Interviewer: The target is a DUF4258 domain-containing protein from Chloroflexota, possibly just one domain of it: MSANLVITDHARQRMARRNVSKQQLSFILEHGEETHCAGARLVHLRRKDIPEPLRRVDKFARLEGVTVVLSSDSPTVMTVWRNRRHGLRRIRDKPRYSC

The starting binder is a nanobody, numbered sequentially rather than by an antibody scheme: QVQLVESGGGSVQAGGSLRLSCAASGYGTYPLAMGWFRQAPGKEREGVAALKLITEDTYYADSVKGRFTVSLDNAKNTVYLQMNSLKPEDTALYYCAARRSSSLGYLDPEYYEYWGQGTQVTVSA

Here is the predicted structure of the unmutated complex.
């Protein structure tokens, strides 16, 4: 089984809809905190996970609160969730991955 | 753990070409970059070429620019090193390596966490 990361067509569509580029995806996977849940691996980017100089750069600061969902069985990006703090429309509920 | 398997090494006359392959396997850790490194007898291991897996950005040592190309085959999840116009100075044990580190320095072996066993490339005059 290959360890190289795969991005599904569904995940690419979700990234486009939520304005998450490949560079931003890579950033989240490099810096985010991974949590294992039944059926999935979640990589979540908190504000403290963003290096201080980059917190002032909109491209990276806007990634606070984004979660990348990986398959537990393979290195496959299944989808991304994007939640905003300032009252913007919330992206789909994630509690089905109870941890 | 990520396991890396290199293939494609061998002997070739100067001016010739070889293509090295590196397949990454394993579970629980997904690399974000892969690189090719080489070590000749009596010398330190040096970076040759590297590729970021998500963006496919590439990096090359000055000594190989224009001659070597690193690439990713998404369908096979394999990284290649195409080596053209080979010189005797390219003779070395070539290693595939993988990393998740966020540091710059994609040709710096200190930032690579997983290593293959190496494949020998010998270029005769």
């Amino acid at each position: 089984m290959s360890a190289n990361l795969v991005i599904t067509d569904h995940a690419r569509q979700r990234m486009a809809r939520r304005n998450v580029s490949k560079q931003q995806l890579s950033f989240i996977l490099e810096h985010g905190e991974e949590t294992h849940c039944a059926g999935a691996r979640l990589v979540h980017l908190r504000r403290k996970d963003i290096p201080e100089p980059l917190r002032r750069v909109d491209k990276f600061a806007r990634l606070e609160g984004v979660t990348v969902v990986l398959s537990s069985d393979s290195p496959t990006v299944m989808t991304v969730w994007r939640n905003r703090r300032h009252g913007l429309r919330r992206i789909r509920d994630k509690p089905r991955y109870s941890c | 753990q990520v396991q890396l398997v290199e293939s494609g090494g061998g002997s070739v006359q100067a001016g010739g070409s070889l293509r090295l392959s590196c397949a990454a396997s394993g579970y629980g850790t997904y690399p974000l970059a892969m690189g090719w490194f080489r070590q000749a007898p009596g010398k330190e291991r040096e970076g040759v070429a590297a590729l970021k897996l998500i963006t496919e950005d590439t990096y090359y040592a000055d000594s190989v620019k224009g001659r070597f190309t690193v690439s990713l085959d998404n369908a096979k999840n394999t990284v290649y090193l195409q080596m053209n116009s080979l010189k005797p100075e390219d003779t070395a044990l070539y290693y595939c390596a993988a990393r998740r580190s966020s540091s710059l320095g994609y040709l710096d072996p200190e930032y690579y966490e997983y290593w293959g066993q190496g494949t020998q490339v010998t270029v005769s005059a």

How does it sit?

Designer: In CDR1, Y30 lies against target L5, L29, R41 and L70, and L32 against target L29 and E30. CDR2's I54 rests between target L5 and the helix carrying K22, L25 and S26. CDR3 reaches target E30 and H31, while CDR1 and the framework meet the target's N-terminus. Every structure and outcome here is computed, not measured in an assay.

Interviewer: Besides those contacts of Y30 and I54, P31 touches target A3. Does Y30I/P31L/I54W push predicted affinity up or down?

Designer: Far down, with no reliable pose. Reshaping two nonpolar contacts at once may spoil the fit, but no single replacement can be blamed.

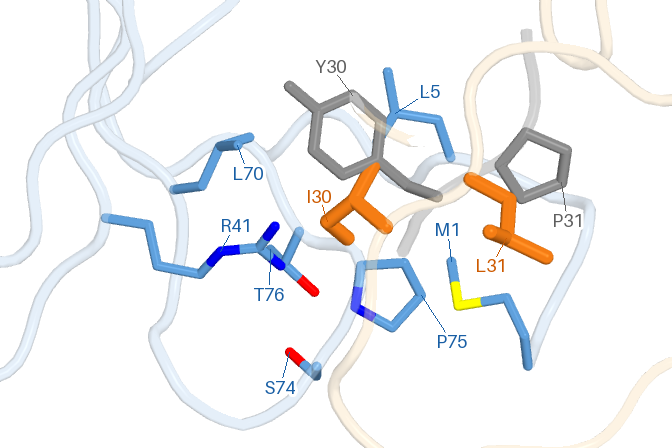
Y30I and P31L near target L5, R41 and L70, with old side chains gray, new ones orange and target residues blue. These views use one predicted model apiece and draw its polar contacts as dashes; the text follows the consensus of the predictions, so the two can differ.

Interviewer: T29 grazes target A3 and R41, and Y106 grazes target E30. Would T29V/Y106L bind any differently?

Designer: Yes, far more strongly in the prediction, so it becomes the working design. V29 only brushes target A3, and L106 has no lasting contact. However, S101 now lies against target E30, and S102 hydrogen-bonds to that residue, so CDR3 may be settling better.

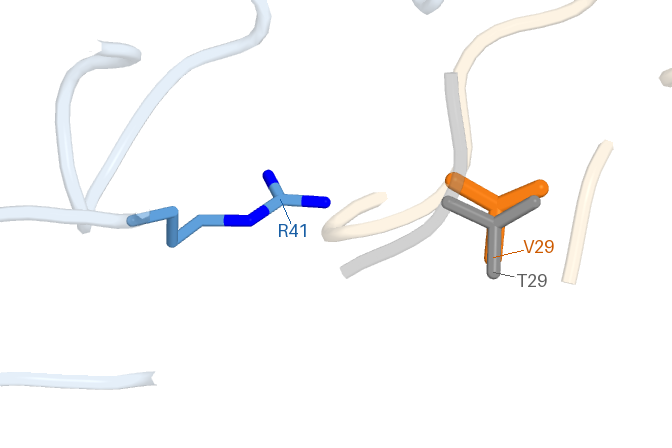
T29V beside target R41.

Interviewer: Y30 covers target L5, L29 and L70, M34 and L53 skim target N4, and S102 bonds to target E30. What consequence does Y30V/M34E/L53H/S102R have?

Designer: Predicted binding becomes much weaker, and the placement is uncertain. Valine may be too short for the tyrosine's patch, and E34 puts charge where the nanobody's core probably lies.

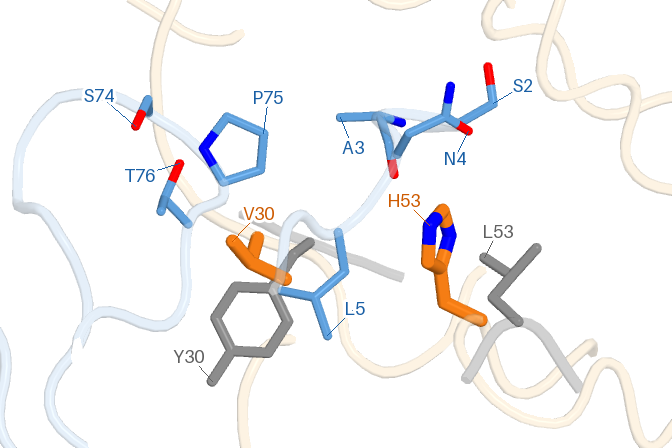
Y30V and L53H near target N4 and L5.

Interviewer: G26 pairs backbones with target M1, and S101 touches target E30. With Y30 and L53 placed as before, does G26I/Y30A/L53Y/S101N strengthen binding?

Designer: No, modelled binding gets far weaker, without a dependable pose. Losing the ring at 30 or the flexible glycine could each contribute.

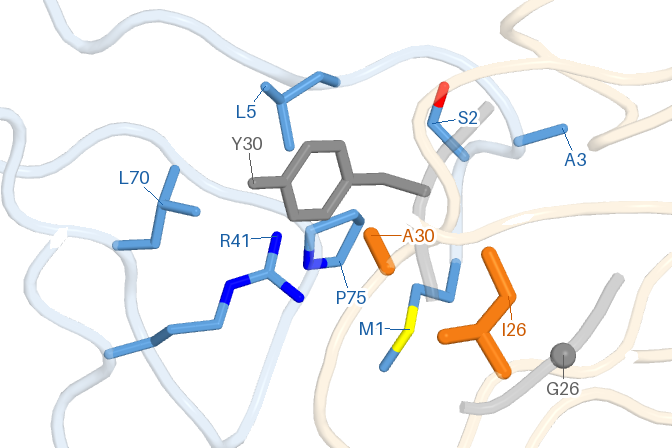
Y30A and G26I near target M1, L5 and L70.

Interviewer: P31 meets target A3 and S102 bonds to target E30, while T58 and L104 lack stable contacts. Does P31L/T58A/S102D/L104I improve on the working design?

Designer: No, predicted binding is on a par, and we don't keep it. L31 still touches target A3. D102 gains a hydrogen bond to target S26, and Y30 one to the backbone of target L29. But D102 also brings negative charge near target E30, possibly offsetting the gains.

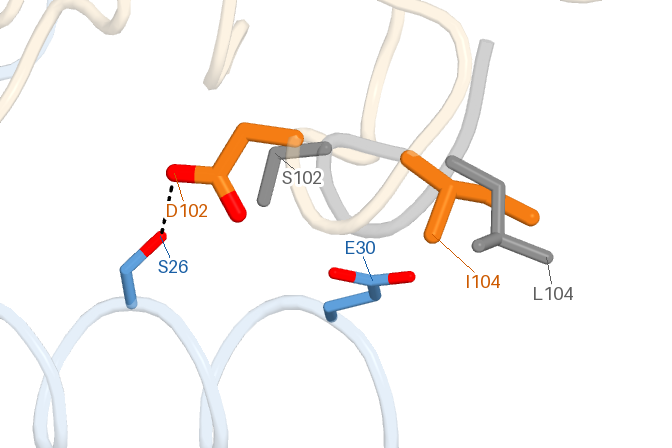
S102D and L104I with target S26 and E30.

Interviewer: Y27 brushes target S72 and D73, and L53 target N4. L32 and I54 lie along the target helix. Would Y27W/L32E/L53V/I54V bind weaker or stronger?

Designer: Much weaker, the prediction says, and no convincing pose emerges. Glutamate at 32 would face the target's greasy L29 and acidic E30, a plausible mismatch.

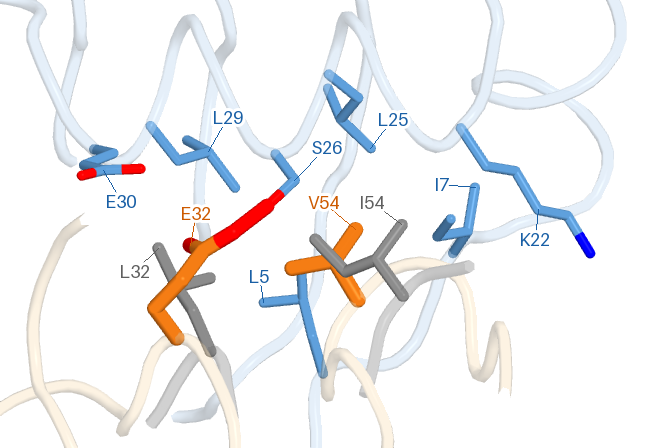
I54V and L32E near target L25, L29 and E30.

Interviewer: T55 rests on target K22 and Q23, while G26, Y27 and L53 keep their contacts with target M1, D73 and N4. Which way does G26K/Y27K/L53K/T55V move affinity?

Designer: Sharply down in the prediction, leaving the pose unresolved. The added lysines may be hard to accommodate near the target's N-terminus, though that is a guess.

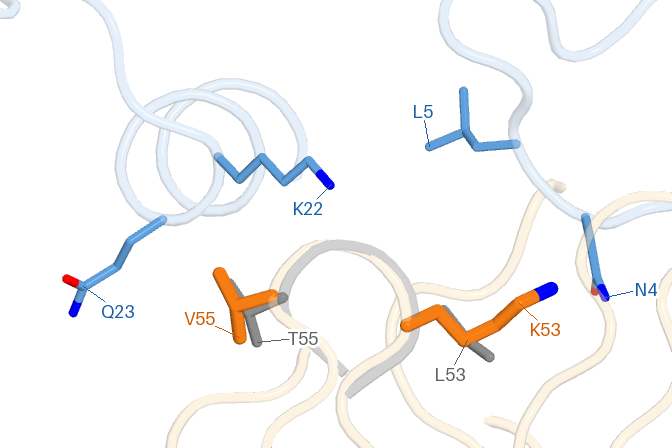
T55V and L53K overlaid on the earlier pose, near target N4, K22 and Q23.

Interviewer: P31 touches target A3, S101 and S102 engage target E30, and E113 makes no regular contact. Would P31L/S101A/S102D/E113K change binding?

Designer: Yes, it is predicted to bind more strongly, and becomes the working design. L31 pairs backbones with target A3, helped perhaps by an amide hydrogen that proline lacks. A101 stays against target E30, and the bonds from D102 to target S26 and Y30 to target L29 reappear. P31L and S102D were also in the level variant, so the accompanying replacements seem to matter.

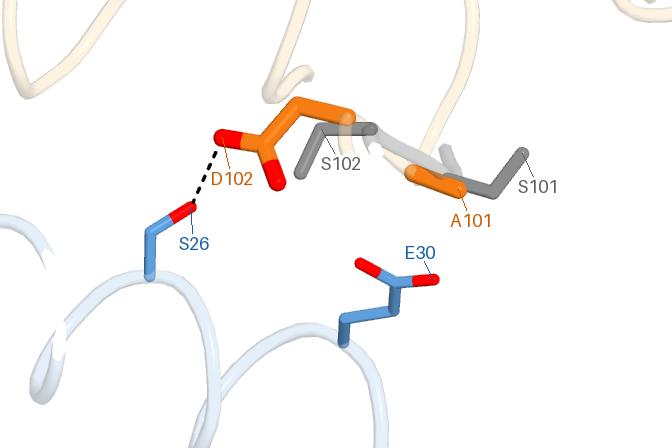
S102D and S101A beside target S26 and E30.

Interviewer: Y30 now has that backbone bond plus its nonpolar patch, and I54 still touches target L5, K22, L25 and S26. What follows from Y30K/I54V?

Designer: Computed binding becomes far weaker, with no trustworthy pose. Lysine brings charge to a leucine-rich surface and valine shortens a nonpolar contact. Either could be costly.

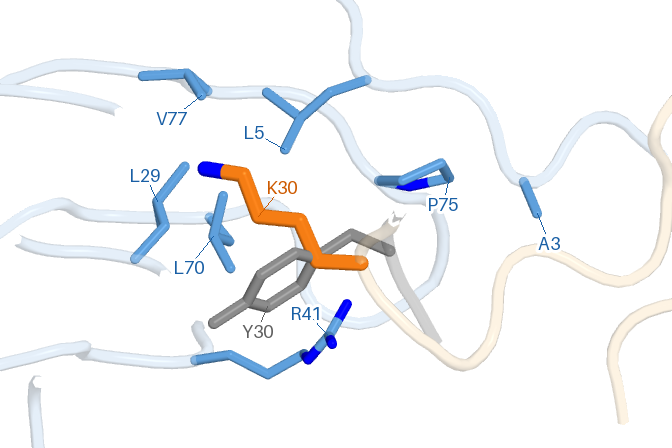
Y30K overlaid on the earlier pose, near target L5, L29 and L70.

Interviewer: V29 skims target A3, R41 and P75, while L104 and Y111 have no persistent contact. Does V29T/L104I/Y111K strengthen binding?

Designer: Yes, predicted binding strengthens, and we carry it forward. T29 skims the same residues and the other two stay off the target, so contacts don't explain the gain. It does suggest valine at 29 is dispensable.

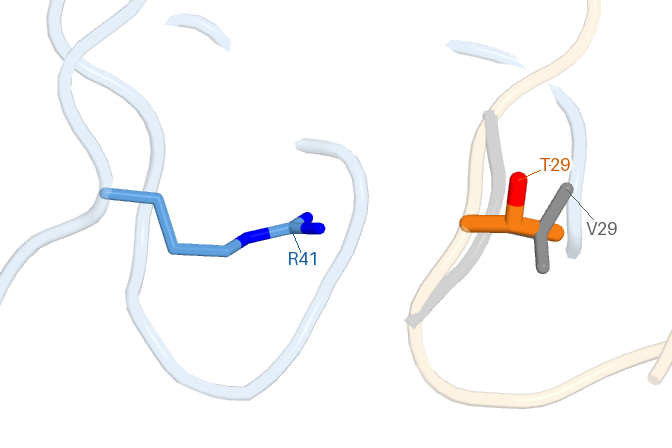
V29T beside target R41.

Interviewer: Neither T58 nor E110 holds a target contact. Has binding improved with T58A/E110D?

Designer: No, it is expected to be about level, so the working design stands. Both positions remain away from the target, consistent with such mild changes being tolerated.

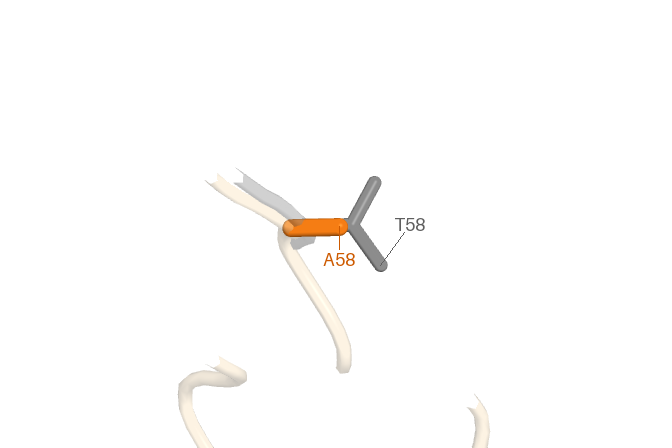
T58A, with no target residue near enough to draw.

Interviewer: G28's backbone bonds to target R41, I54 sits against the helix, and A101 meets target E30. Is G28S/I54W/A101S weaker or stronger?

Designer: Far weaker, by prediction. S28 and S101 keep those contacts, but W54 reaches target I7 and leaves S26. The binder shifts, gaining backbone bonds to target S74 and N4 while losing those to M1 and A3. The bulky tryptophan may be displacing it.

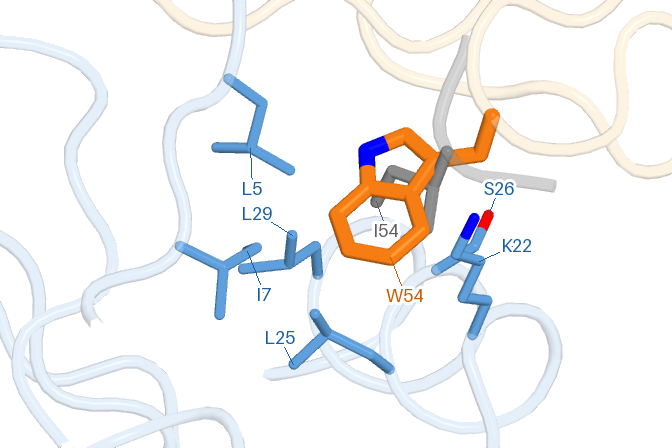
I54W among target L5, I7, K22 and L25.

Interviewer: S103 hydrogen-bonds to target E30, and G28 to target R41. Does G28D/S103K send affinity up or down?

Designer: Steeply down, as modelled. Both residues lose those bonds, and T55 leaves target Q23. D28 merely grazes target R41, and K103 target F27, E30, L54 and F60. Opposite charges look attractive on paper, but small residues apparently give better geometry here.

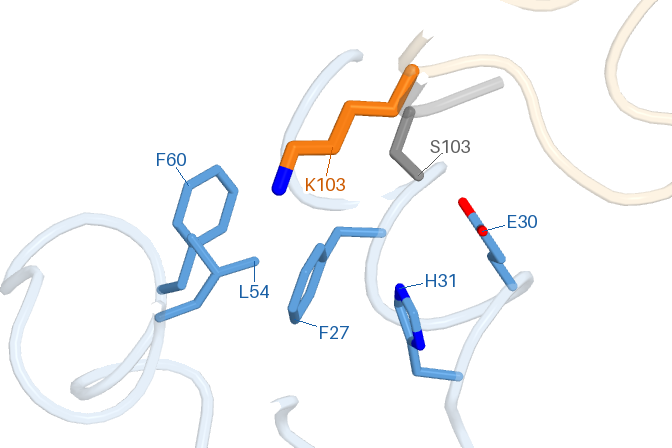
S103K near target F27, E30 and H31.

Interviewer: L53 lightly touches target N4, and A101 lies on target E30. Would L53G/A101Y bind differently?

Designer: Yes, much more weakly in the prediction. Y101 still meets target E30, but G53 loses contact. L32 trades target E30 for L5, and the contacts with target M1 and Q23 go. Crowding at 101 or a loosened CDR2 could be responsible.

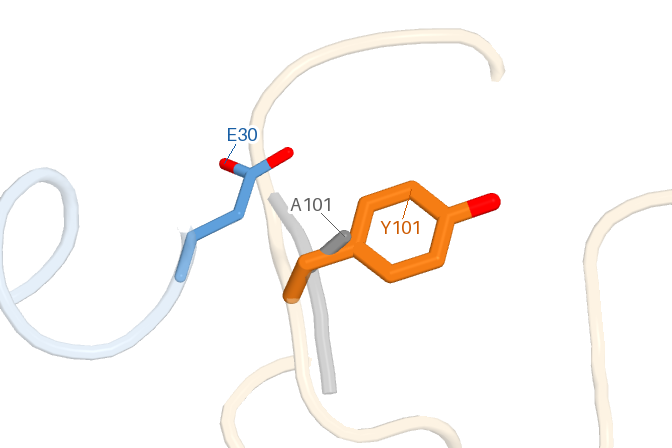
A101Y beside target E30.

Interviewer: Y27 grazes target D73, Y30 holds its patch, and L32 touches target L29 and E30. What does Y27W/Y30M/L32I do?

Designer: Predicted binding becomes much weaker, and no pose is credible. All three stay largely nonpolar, so shape, or the tyrosine's hydroxyl, probably matters too.

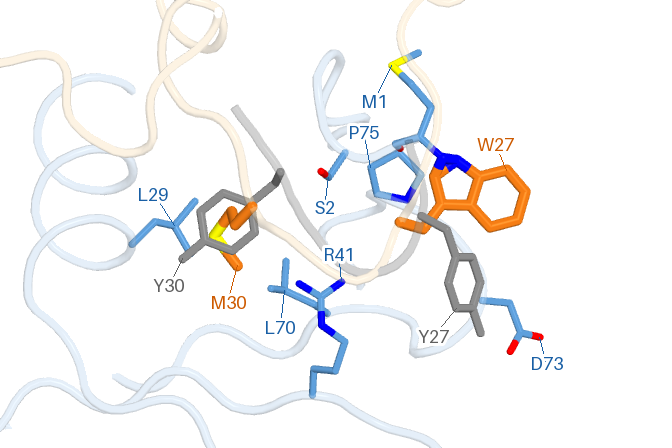
Y30M and Y27W near target L29, L70 and D73.

Interviewer: D102 bonds to target S26 and E30, with L32 and I54 along the same helix. Does L32Y/I54F/D102R strengthen binding?

Designer: No, computed binding gets far weaker and the placement is doubtful. Arginine would remove the repulsion with target E30, but three larger side chains may overcrowd the helix.

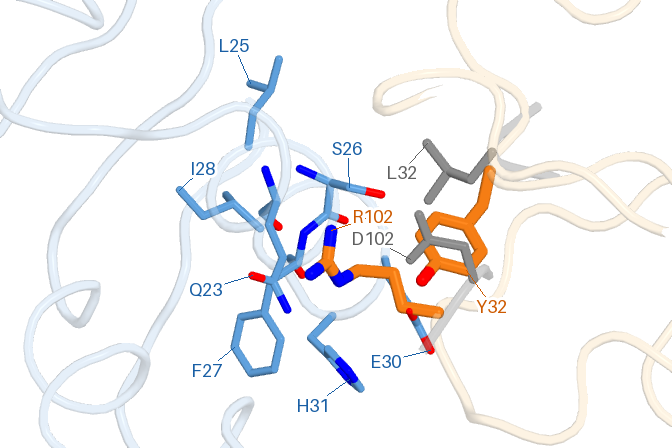
D102R and L32Y overlaid on the earlier pose, near target S26 and E30.

Interviewer: L31 pairs with target A3, Y27 brushes target D73, and I54 is seated as before. Is Y27F/L31Q/I54W an improvement?

Designer: No, predicted binding declines greatly, without a settled pose. Every variant with W54 fares badly, which suggests limited room, though it never appears alone.

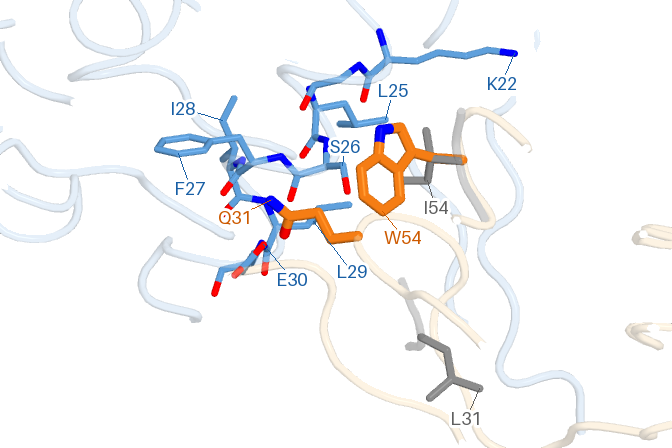
I54W and L31Q overlaid on the earlier pose, near target K22, L25 and L29.

Interviewer: G26, L31 and S103 hydrogen-bond to target M1, A3 and E30 respectively. Would G26P/L31K/S103D be weaker or stronger?

Designer: Much weaker, most likely, as the prediction finds no firm pose. Proline restricts the backbone, lysine charges a nonpolar contact, and aspartate could repel target E30.

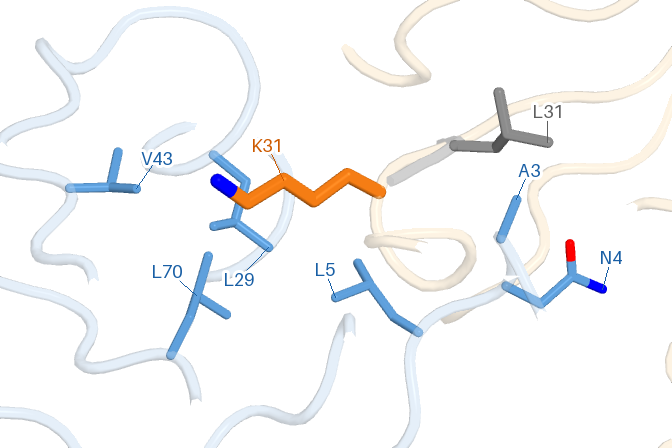
L31K overlaid on the earlier pose, near target A3, L5 and L29.

Interviewer: Y30 and I54 both reach target L5, and L31 bonds to target A3. Where does Y30K/L31P/I54V take affinity?

Designer: Far down in the prediction, again without a reliable pose. Y30K/I54V already does this, and restoring proline offers no rescue.

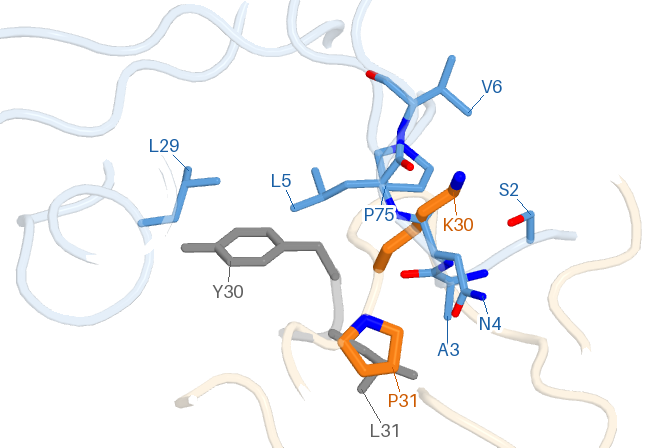
Y30K and L31P overlaid on the earlier pose, near target A3, L5 and L29.

Interviewer: Which design is best overall?

Designer: The one carrying P31L/S101A/S102D/L104I/Y106L/Y111K/E113K, with T29 restored. It is predicted to bind far better than the start, with a confidently modelled interface: QVQLVESGGGSVQAGGSLRLSCAASGYGTYLLAMGWFRQAPGKEREGVAALKLITEDTYYADSVKGRFTVSLDNAKNTVYLQMNSLKPEDTALYYCAARRADSIGLLDPEKYKYWGQGTQVTVSA

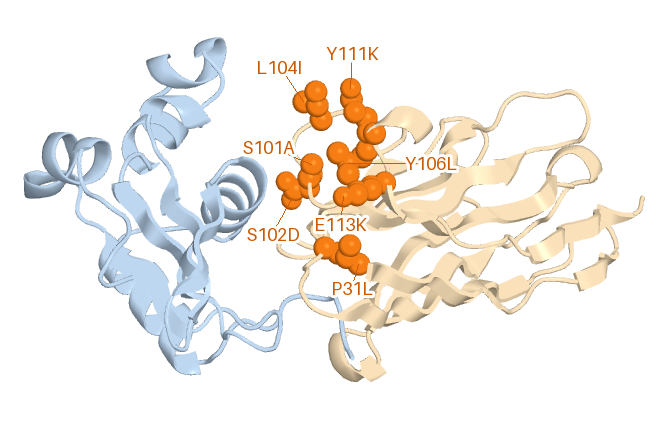
The final complex, target pale blue and binder pale orange, with side chains that differ from the start as orange spheres.

Interviewer: What does this target want from a binder?

Designer: The predictions favor tyrosine at 30 over target L5, L29 and L70, with leucine at 32 and isoleucine at 54 fitted against the helix and T55 beside target K22 and Q23. They favor glycines at 26 and 28 and leucine at 31, whose backbones bond to target M1, R41 and A3, while framework N77 holds target S2 and N4. In CDR3, they favor compact A101, D102 and S103 around target S26 and E30, and R100 forms a salt bridge with target E34.

Avoid replacing Y30, resizing I54, putting charge on the nonpolar patch, or crowding target E30 with long side chains, even positive ones. These replacements all come in groups, so each position's preference remains an inference.